# An antibody Fv against a putative pterin-4-alpha-carbinolamine dehydratase

The surface covered by this antibody Fv consisted of two helical stretches, nearby loops and the N-terminus of its target, a putative pterin-4-alpha-carbinolamine dehydratase. Hydrophobic side chains lay there among acidic and basic ones.

Target sequence: MAEAPVLSDEEIERELSGLPGWERVGDEIVRTFRTGRYHGGVALIVHVADIERLIGHHADIDLRWETVKFAITTHDMGNRLTAADFDLARRINEICTAHGAE

Starting binder: VH: QVQLVESGGGVVRPGRSLRLSCAASGFTIRNGRMNWVRQAPGKGLEWVAYIESYSNDKYYRDSVKGRFTISRDDSKNTLYLQMNSLRTEDTAVYYCARERRIEYEGGRNPYVIDVWGLGTTVTVSS VL: DIVMTQSPLSLSVTPGEPASISCRSSQSVLYPNFDTFLDWYLQKPGHSPQLLIYLASNRFSGVPDRFSGSGSGTEYTLKISRVEAEDVGVYYCMQRLQDPYTFGQGTKLEIK

Predicted starting complex, target first:
Amino acid sequence: MAEAPVLSDEEIERELSGLPGWERVGDEIVRTFRTGRYHGGVALIVHVADIERLIGHHADIDLRWETVKFAITTHDMGNRLTAADFDLARRINEICTAHGAE
Amino acid sequence: QVQLVESGGGVVRPGRSLRLSCAASGFTIRNGRMNWVRQAPGKGLEWVAYIESYSNDKYYRDSVKGRFTISRDDSKNTLYLQMNSLRTEDTAVYYCARERRIEYEGGRNPYVIDVWGLGTTVTVSS
Amino acid sequence: DIVMTQSPLSLSVTPGEPASISCRSSQSVLYPNFDTFLDWYLQKPGHSPQLLIYLASNRFSGVPDRFSGSGSGTEYTLKISRVEAEDVGVYYCMQRLQDPYTFGQGTKLEIK
């Protein structure tokens, strides 16, 4: 089994088409969720971090009162986008939906 | 060719220290979670510690916590296990093992322990 | 700690016959709505361990298709459809759902 390859622009567009709410910003994919309350954002982050531990891939996370922003790239591939970034983004969408975030 | 080679094992008396090394080739040690796993003579496998890829967070089994320190030197592509206050129950073959994301299948990139070193023997006896 | 219990601890098999090894965990190693964090390893005599099955049922690269993994919750099985001489060794299940990672006691497989 080889490491996840860096995706082409065409592959990235295909992945994004199946990822509601996420957008490409340079060599990252980014989404901001509205969580309503600060402590709800903290709970969401703890859940995401636990899943990140299990899959070995992490987002940059920015908590601002009523929002949580996730930015994902693959640092060990020169800060380029890989399938692992999109796998994490899909998992974050599932977690955020379960927490009622938008 | 991906390879892990441990060294630094030996025979020591209880209370002494040893430092194990694990030299990696064919991949960058920083890019994965690195583990130490040991096997006492005639016994099964026992996880000892791991160090995270990017954050450098370190986790230990309770029986070695405070005595052992896992670390790595990225410039030498080498993992270390500093073992202090050694006890007879620490006698084992020590393996280093790589845990990393593998090629995605069906859009998934699972994190697995995929490569093990050859092991180095530590004997602690009075 | 999640305790992993294997059975049998020793297994003697006629070449070409099937083998089955069980692994029971003291609590579920399934993360709900996610993956099952249960892997299988083989340690051949005189060698370091090698990965066979990851996430309960996925064969690692280069592992023959006579090996299969199944199970859920707290009970898991490794099956070898037709045992060959090269399959001799000690088989371990391992959970990595949570720290510390824990292994079963091992199942020694021998040829009759």
């Amino acid at each position: 089994m080889a490491e996840a390859p860096v995706l082409s622009d065409e592959e990235i567009e295909r992945e994004l088409s199946g990822l509601p709410g996420w957008e490409r910003v340079g060599d990252e994919i980014v989404r901001t969720f509205r969580t309503g309350r600060y402590h709800g954002g903290v709970a969401l982050i703890v859940h995401v971090a636990d899943i990140e531990r299990l899959i070995g891939h992490h987002a940059d996370i920015d908590l601002r009162w009523e929002t949580v922003k996730f930015a994902i790239t693959t640092h060990d591939m020169g800060n380029r986008l890989t399938a692992a970034d999109f796998d994490l983004a899909r998992r974050i969408n599932e977690i955020c939906t379960a927490h009622g975030a938008e | 060719q991906v390879q892990l080679v441990e060294s630094g094992g030996g025979v020591v008396r209880p209370g002494r220290s040893l430092r194990l090394s694990c030299a990696a080739s064919g991949f960058t040690i920083r890019n994965g979670r690195m583990n130490w796993v040991r096997q006492a003579p005639g016994k099964g496998l026992e996880w000892v510690a791991y160090i995270e890829s990017y954050s450098n967070d370190k986790y230990y089994r309770d029986s070695v916590k405070g005595r052992f320190t896992i670390s790595r030197d990225d410039s030498k592509n080498t993992l270390y296990l500093q073992m202090n206050s050694l006890r007879t129950e620490d006698t084992a073959v020590y393996y280093c093992a790589r845990e990393r994301r593998i090629e995605y299948e069906g859009g998934r990139n699972p994190y697995v322990i995929d490569v093990w070193g050859l092991g180095t023997t530590v004997t602690v006896s009075s | 700690d999640i305790v992993m219990t294997q059975s049998p601890l020793s297994l003697s098999v006629t070449p070409g016959e099937p083998a089955s090894i069980s692994c029971r965990s003291s609590q579920s190693v399934l993360y709900p709505n996610f993956d099952t964090f249960l892997d299988w390893y083989l340690q051949k005599p005189g060698h370091s361990p090698q990965l066979l099955i990851y996430l309960a049922s996925n064969r690692f690269s280069g592992v023959p298709d006579r090996f299969s993994g199944s199970g859920s919750g707290t009970e898991y099985t490794l099956k070898i459809s037709r045992v060959e001489a090269e399959d001799v060794g000690v088989y371990y299940c391992m959970q990595r759902l949570q720290d510390p990672y824990t292994f079963g006691q091992g199942t020694k497989l021998e040829i009759k």

All structures and binding outcomes described here came from computation, not measurement. Binder residues carry H: for the heavy chain or L: for the light chain, and unprefixed residues belong to the target. Numbering is sequential along each chain, not an antibody scheme. Each variant was made from the current lead, initially the starting binder, and replaced it only by ranking higher.

## The heavy-chain loops and the helices

After H:R33->F in CDR-H1 and H:E105->I in CDR-H3, the binder was predicted to hold the target more loosely than the starting design did. H:R33 had hydrogen-bonded to the backbone of R53, which a phenylalanine side chain cannot do, while H:E105 had made no lasting contact. Neither new residue could be placed reliably. The lost bond was a plausible cause, though the mutations were not separated. Both were dropped.

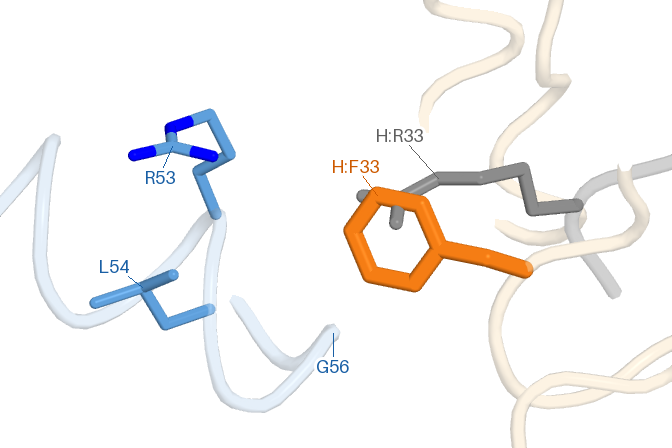
H:R33->F is shown with the old side chain in gray, the new one in orange, and target residues R53, L54 and G56 in blue. Dashes in these pictures mark polar contacts in a single prediction; some don't hold up in repeat predictions, and the text doesn't count them.

Compared with the current lead, H:Y111->L in CDR-H3 was predicted to bind better. The tyrosine had rested against I55 and G56, where a helix gives way to a loop. Leucine kept the I55 contact, and nearby H:N109 gained a backbone hydrogen bond to D87. A smaller hydrophobic side chain may have let the loop settle more comfortably. This variant became the current lead.

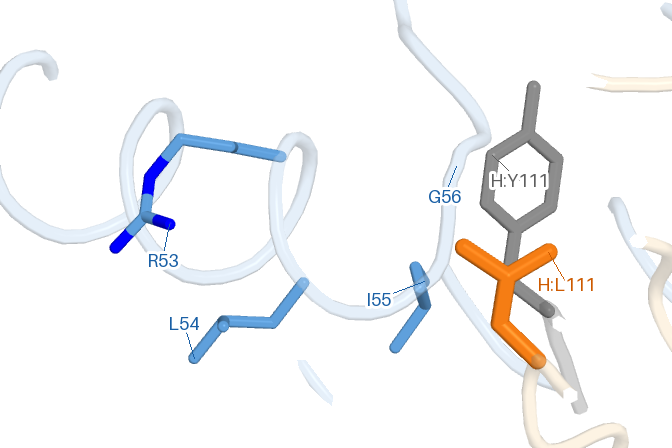
H:Y111->L is shown beside target residues R53, L54, I55 and G56.

H:R108->K, also in CDR-H3, left predicted binding about where it was. The arginine had lain against R91 despite their shared positive charge. Lysine lost that packing and kept the like-charge pairing, while H:N109 picked up contact with A84. Any repulsion presumably remained, and the mutation was not kept.

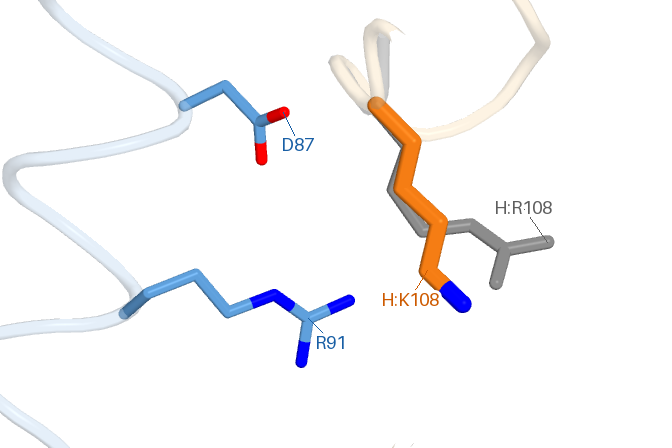
H:R108->K is shown near target residues D87 and R91.

The CDR-H3 mutation H:R101->S was computed to be roughly neutral for binding. Arginine had hydrogen-bonded to the G56 backbone and packed against H57 and A84, whereas serine only grazed I55. Hydrogen bonds from H:T28 and H:N31 to E3 also disappeared. The contacts did not explain why these losses cost so little. H:R101 stayed.

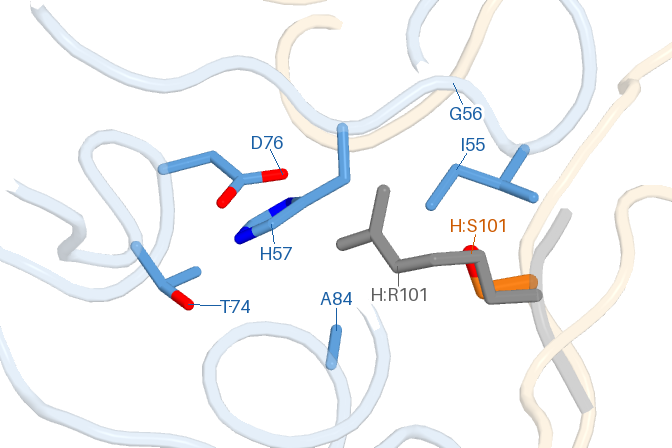
H:R101->S is shown among target residues I55, G56, H57, D76 and A84.

## The hydrophobic patch around L54 and I55

The expected effect of L:V29->L in CDR-L1 with L:R96->K in CDR-L3 was to leave binding much as it was. Neither side chain at L:29 engaged the target steadily, and both at L:96 merely brushed L54. The backbone hydrogen bond from H:T28 to E3 was lost at no evident cost. These conservative, peripheral mutations were not carried forward.

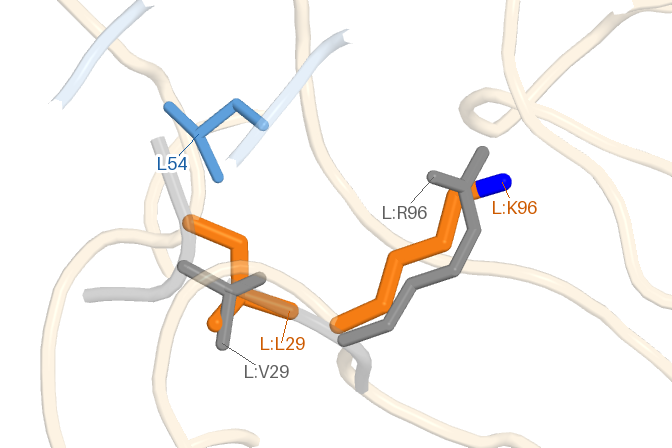
L:R96->K and L:V29->L are shown with target residue L54.

Following L:F34->L in CDR-L1, the modelled complex showed essentially unchanged binding. Phenylalanine had touched I51, L54, I55 and R91, while leucine reached only L54 and R91. A smaller hydrophobic group apparently sufficed here, but it offered no advantage, so the current lead kept L:F34.

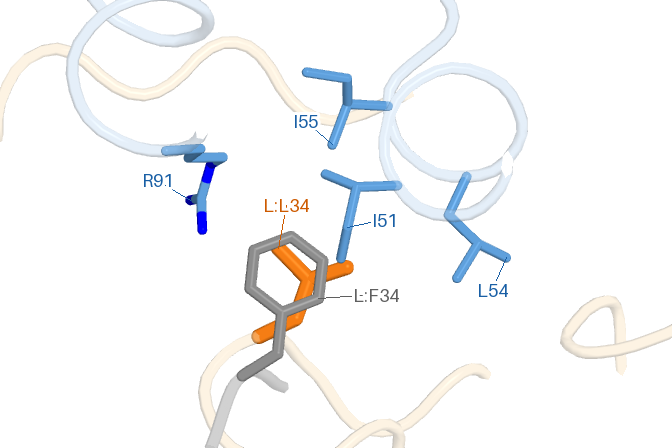
L:F34->L is shown against target residues I51, L54, I55 and R91.

With H:R101->L, H:G107->N and H:L111->F together in CDR-H3, the binder's predicted hold was looser than the current lead's. H:L101 lacked the bond to G56 and only skimmed E3 and A84. H:N107 sat loosely by D87 and R90, without glycine's backbone hydrogen bond to R90. H:F111 covered I55 and G56, as tyrosine once had. E3 gained a salt bridge with H:R100 but lost its bonds to H:T28 and H:N31. The return of a ring at H:111 or the missing R90 bond could have contributed, and all three mutations were discarded.

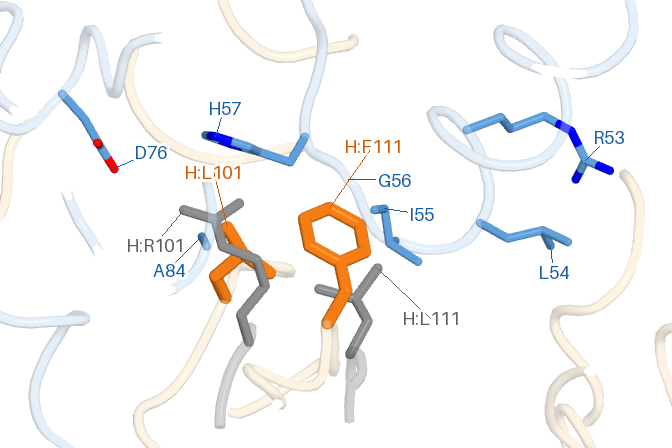
H:R101->L and H:L111->F are shown with target residues including I55, G56, H57 and A84.

## The D76 loop and the helix around D87

Against the current lead, H:Y54->N in CDR-H2 with H:N109->T in CDR-H3 was computed to bind better. The smaller residue at H:54 gave up H75 but still touched D76. At H:109, asparagine had packed against D87 and bonded to it through the backbone. Threonine kept that bond, added a side-chain hydrogen bond to D87 and nestled against A83 and A84. Its hydroxyl and methyl groups seemed suited to an aspartate with alanines nearby, though this variant alone could not assign credit. Both mutations entered the current lead.

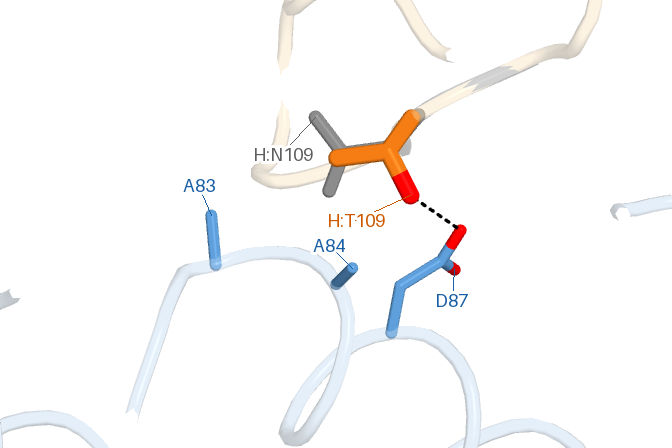
H:N109->T is shown beside target residues A83, A84 and D87.

The reversal H:T109->N weakened predicted binding. Asparagine still hydrogen-bonded to D87 but lost the backbone bond and the alanine contacts. Elsewhere H:R108 gained packing against R91, while the H:E52 contact with H58, the H:R101 salt bridge with D76 and the H:G107 bond to R90 vanished. Because only H:109 changed, this comparison showed that threonine was favored in this background, and it was retained.

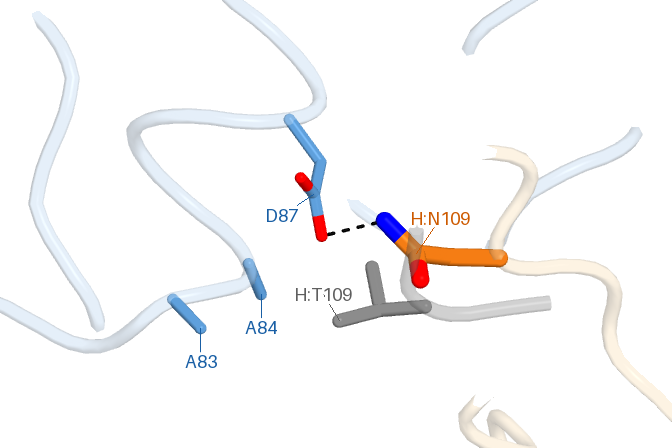
H:T109->N is shown beside target residues A83, A84 and D87.

Combining H:N31->R in CDR-H1 with H:R101->V and H:T109->R was strongly destabilizing for modelled binding. H:N31 had simply touched D76, whereas arginine formed salt bridges with E3 and D76 and bonded to the D76 backbone. However, H:V101 lost its predecessor's contacts with G56, H57, D76 and A84, and H:R109 traded threonine's bonds and packing for glancing contacts. The H:G107 bond to R90 went too. Disruption of CDR-H3 probably outweighed the new salt bridges, and the variant was set aside.

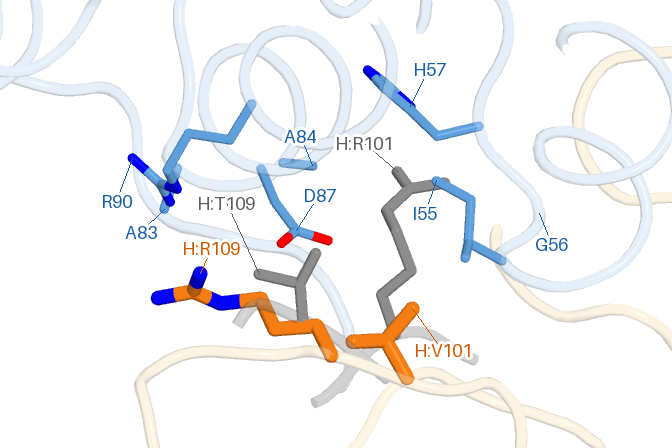
H:T109->R and H:R101->V are shown with target residues including I55, G56, A84 and D87.

## The N-terminus and the helix from H47 to I55

What H:F27->W in CDR-H1 did to predicted binding was leave it about the same. Phenylalanine had scarcely reached E3, while tryptophan, whose ring carries an NH donor, hydrogen-bonded to it. A bond to a terminal loop may gain little over bonding to water. The mutation was not adopted.

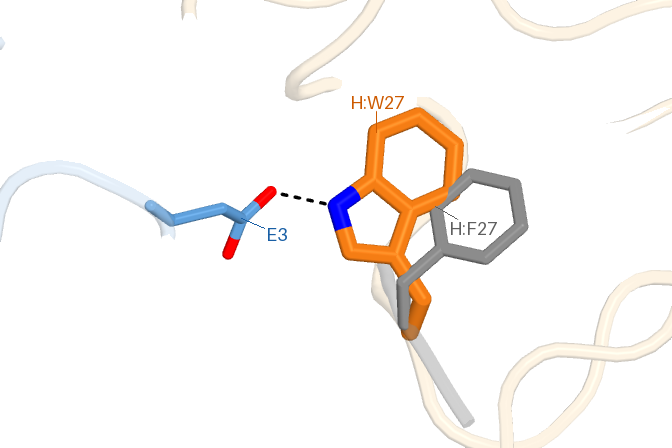
H:F27->W is shown next to target residue E3.

Following H:P110->V in CDR-H3, the complex showed improved computed binding. Proline had made no steady contact, and valine only lightly touched L54 and I55. Its neighbors changed more: H:L111 gained a backbone-to-backbone hydrogen bond with L54, and H:T109 packed against D87 while leaving A83. Packing of H:E52 on H58 and L:L97 on L54 was also lost. Proline restricts backbone geometry, so its removal may have let the loop meet the helix more favorably. This variant became the current lead.

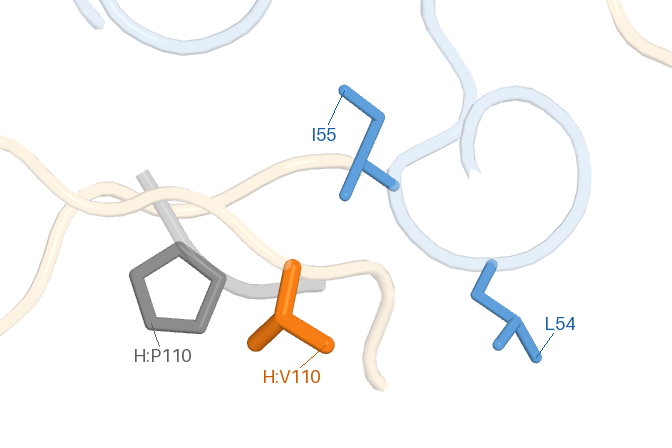
H:P110->V is shown near target residues L54 and I55.

After H:G107->I, L:Y31->F in CDR-L1 and the framework mutation L:Y54->M, the binder was expected to grip less tightly than the current lead. H:I107 preserved the backbone bond to R90 and added packing there, and L:54 had no stable contact in either form. L:F31 still covered D50, I51 and L54 and also reached H47, but without the tyrosine hydroxyl it lost the hydrogen bond to D50. That loss was the most visible suspect, although it was not isolated. None of the mutations was kept.

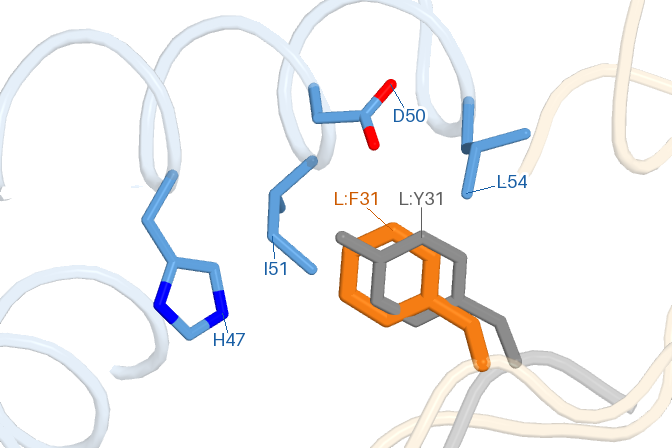
L:Y31->F is shown against target residues H47, D50, I51 and L54.

Relative to the current lead, H:E52->L in CDR-H2 with L:S61->D in CDR-L2 was predicted to bind worse. H:52 lost a faint contact with H58, L:61 gained one with M1, and H:T109 stopped packing against A84. These small shifts did not clearly explain the result. Both mutations were dropped.

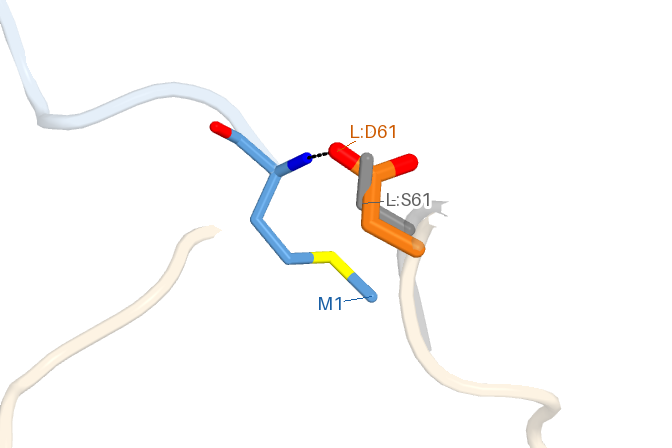
L:S61->D is shown near target residue M1.

H:R98->Y at the base of CDR-H3, together with H:L111->A and L:Y31->L, greatly weakened computed binding. H:Y98 gained contact with M1, and H:R101 with G56. H:A111 made backbone bonds with L54 and I55 but lacked leucine's packing on I55 and G56. L:L31 lost the D50 bond and only brushed I51 and L54. Meanwhile L:F34 left L54, and H:G107 lost its bond to R90. Thinner coverage of the hydrophobic patch by both chains was a likely contributor, and the current lead stood.

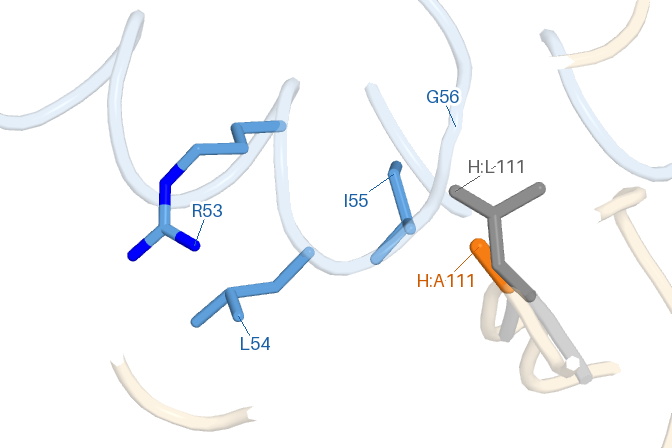
H:L111->A is shown beside target residues R53, L54, I55 and G56.

## The charged surface around R90, R91 and E94

The combination of H:G107->D, H:T109->N and, in CDR-L1, L:F37->V was stabilizing for predicted binding. H:D107 kept the backbone bond to R90 and packed against it, placing an acidic residue beside a basic one. H:N109 lost threonine's A84 contact but held D87 and added a backbone bond to R91. L:V37 touched L54, as phenylalanine had. Elsewhere H:Y104 gained a hydrogen bond to R91, H:R108 packed against R91, H:N31 exchanged its D76 contact for a bond to E3, and H:R101 left H57.

Since H:T109->N alone had been unfavorable earlier, either the altered surroundings suited asparagine better or its companions outweighed its cost. All three mutations entered the current lead.

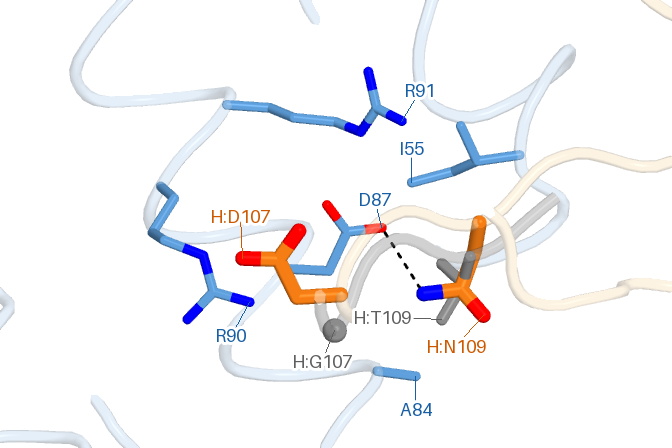
H:T109->N and H:G107->D are shown with target residues I55, A84, D87, R90 and R91.

The modelled effect of H:N54->T with H:R108->S was to weaken binding. H:54 lost only a slight contact with D76. H:R108, although close to the like charge of R91, had packed against it and formed a salt bridge with E94, whereas serine merely grazed D87 and R91. Together with the earlier tolerance of lysine, this suggested a preference for a long, positive side chain, though an effect of H:N54->T could not be excluded. Neither mutation was kept.

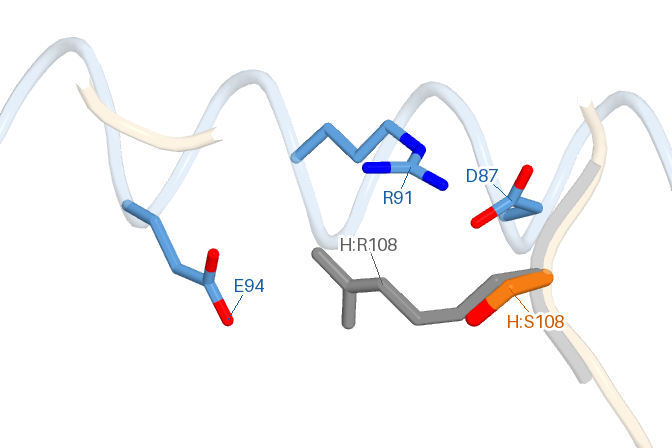
H:R108->S is shown near target residues D87, R91 and E94.

## The interface as a whole

The best design overall carried H:Y54->N, H:G107->D, H:P110->V, H:Y111->L and L:F37->V, with H:109 back at its original asparagine. It was predicted to bind far better than the starting binder, and its interface was modelled with confidence.

Final binder: VH: QVQLVESGGGVVRPGRSLRLSCAASGFTIRNGRMNWVRQAPGKGLEWVAYIESNSNDKYYRDSVKGRFTISRDDSKNTLYLQMNSLRTEDTAVYYCARERRIEYEGDRNVLVIDVWGLGTTVTVSS VL: DIVMTQSPLSLSVTPGEPASISCRSSQSVLYPNFDTVLDWYLQKPGHSPQLLIYLASNRFSGVPDRFSGSGSGTEYTLKISRVEAEDVGVYYCMQRLQDPYTFGQGTKLEIK

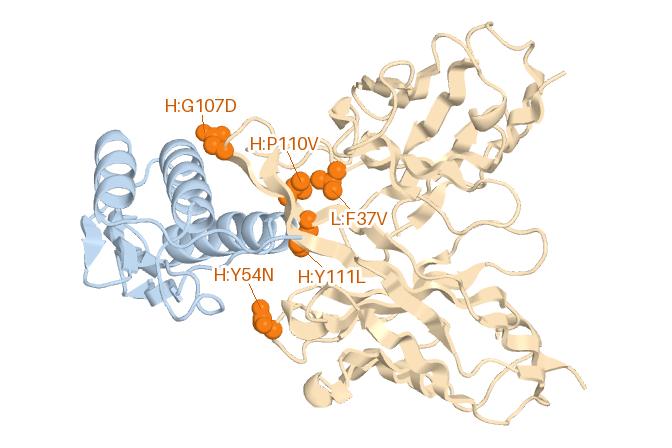
The whole final complex is shown with the target in pale blue, the binder in pale orange, and side chains that differ from the start as orange spheres.

The predictions favored a binder that covered I51, L54 and I55 with hydrophobic side chains and hydrogen-bonded around them. Leucine was preferred to tyrosine at H:111, and valine to proline at H:110, each in a direct comparison. L:34 accepted phenylalanine or leucine. Less direct evidence supported tyrosine at L:31, for its bond to D50, and arginine at H:33, for its bond to the R53 backbone.

Along the charged helix, the predictions favored CDR-H3 backbone bonds to D87, R90 and R91, a small polar residue at H:109 and a long, positive one at H:108. Aspartate at H:107 belonged to the best combination but was never tested alone. The mutations to avoid, judging from lower-ranked combinations, were an aromatic ring or alanine at H:111, arginine at H:109, serine at H:108 and removal of the L:Y31 hydroxyl. Extra contacts with the target's N-terminus were not enough on their own to improve predicted binding.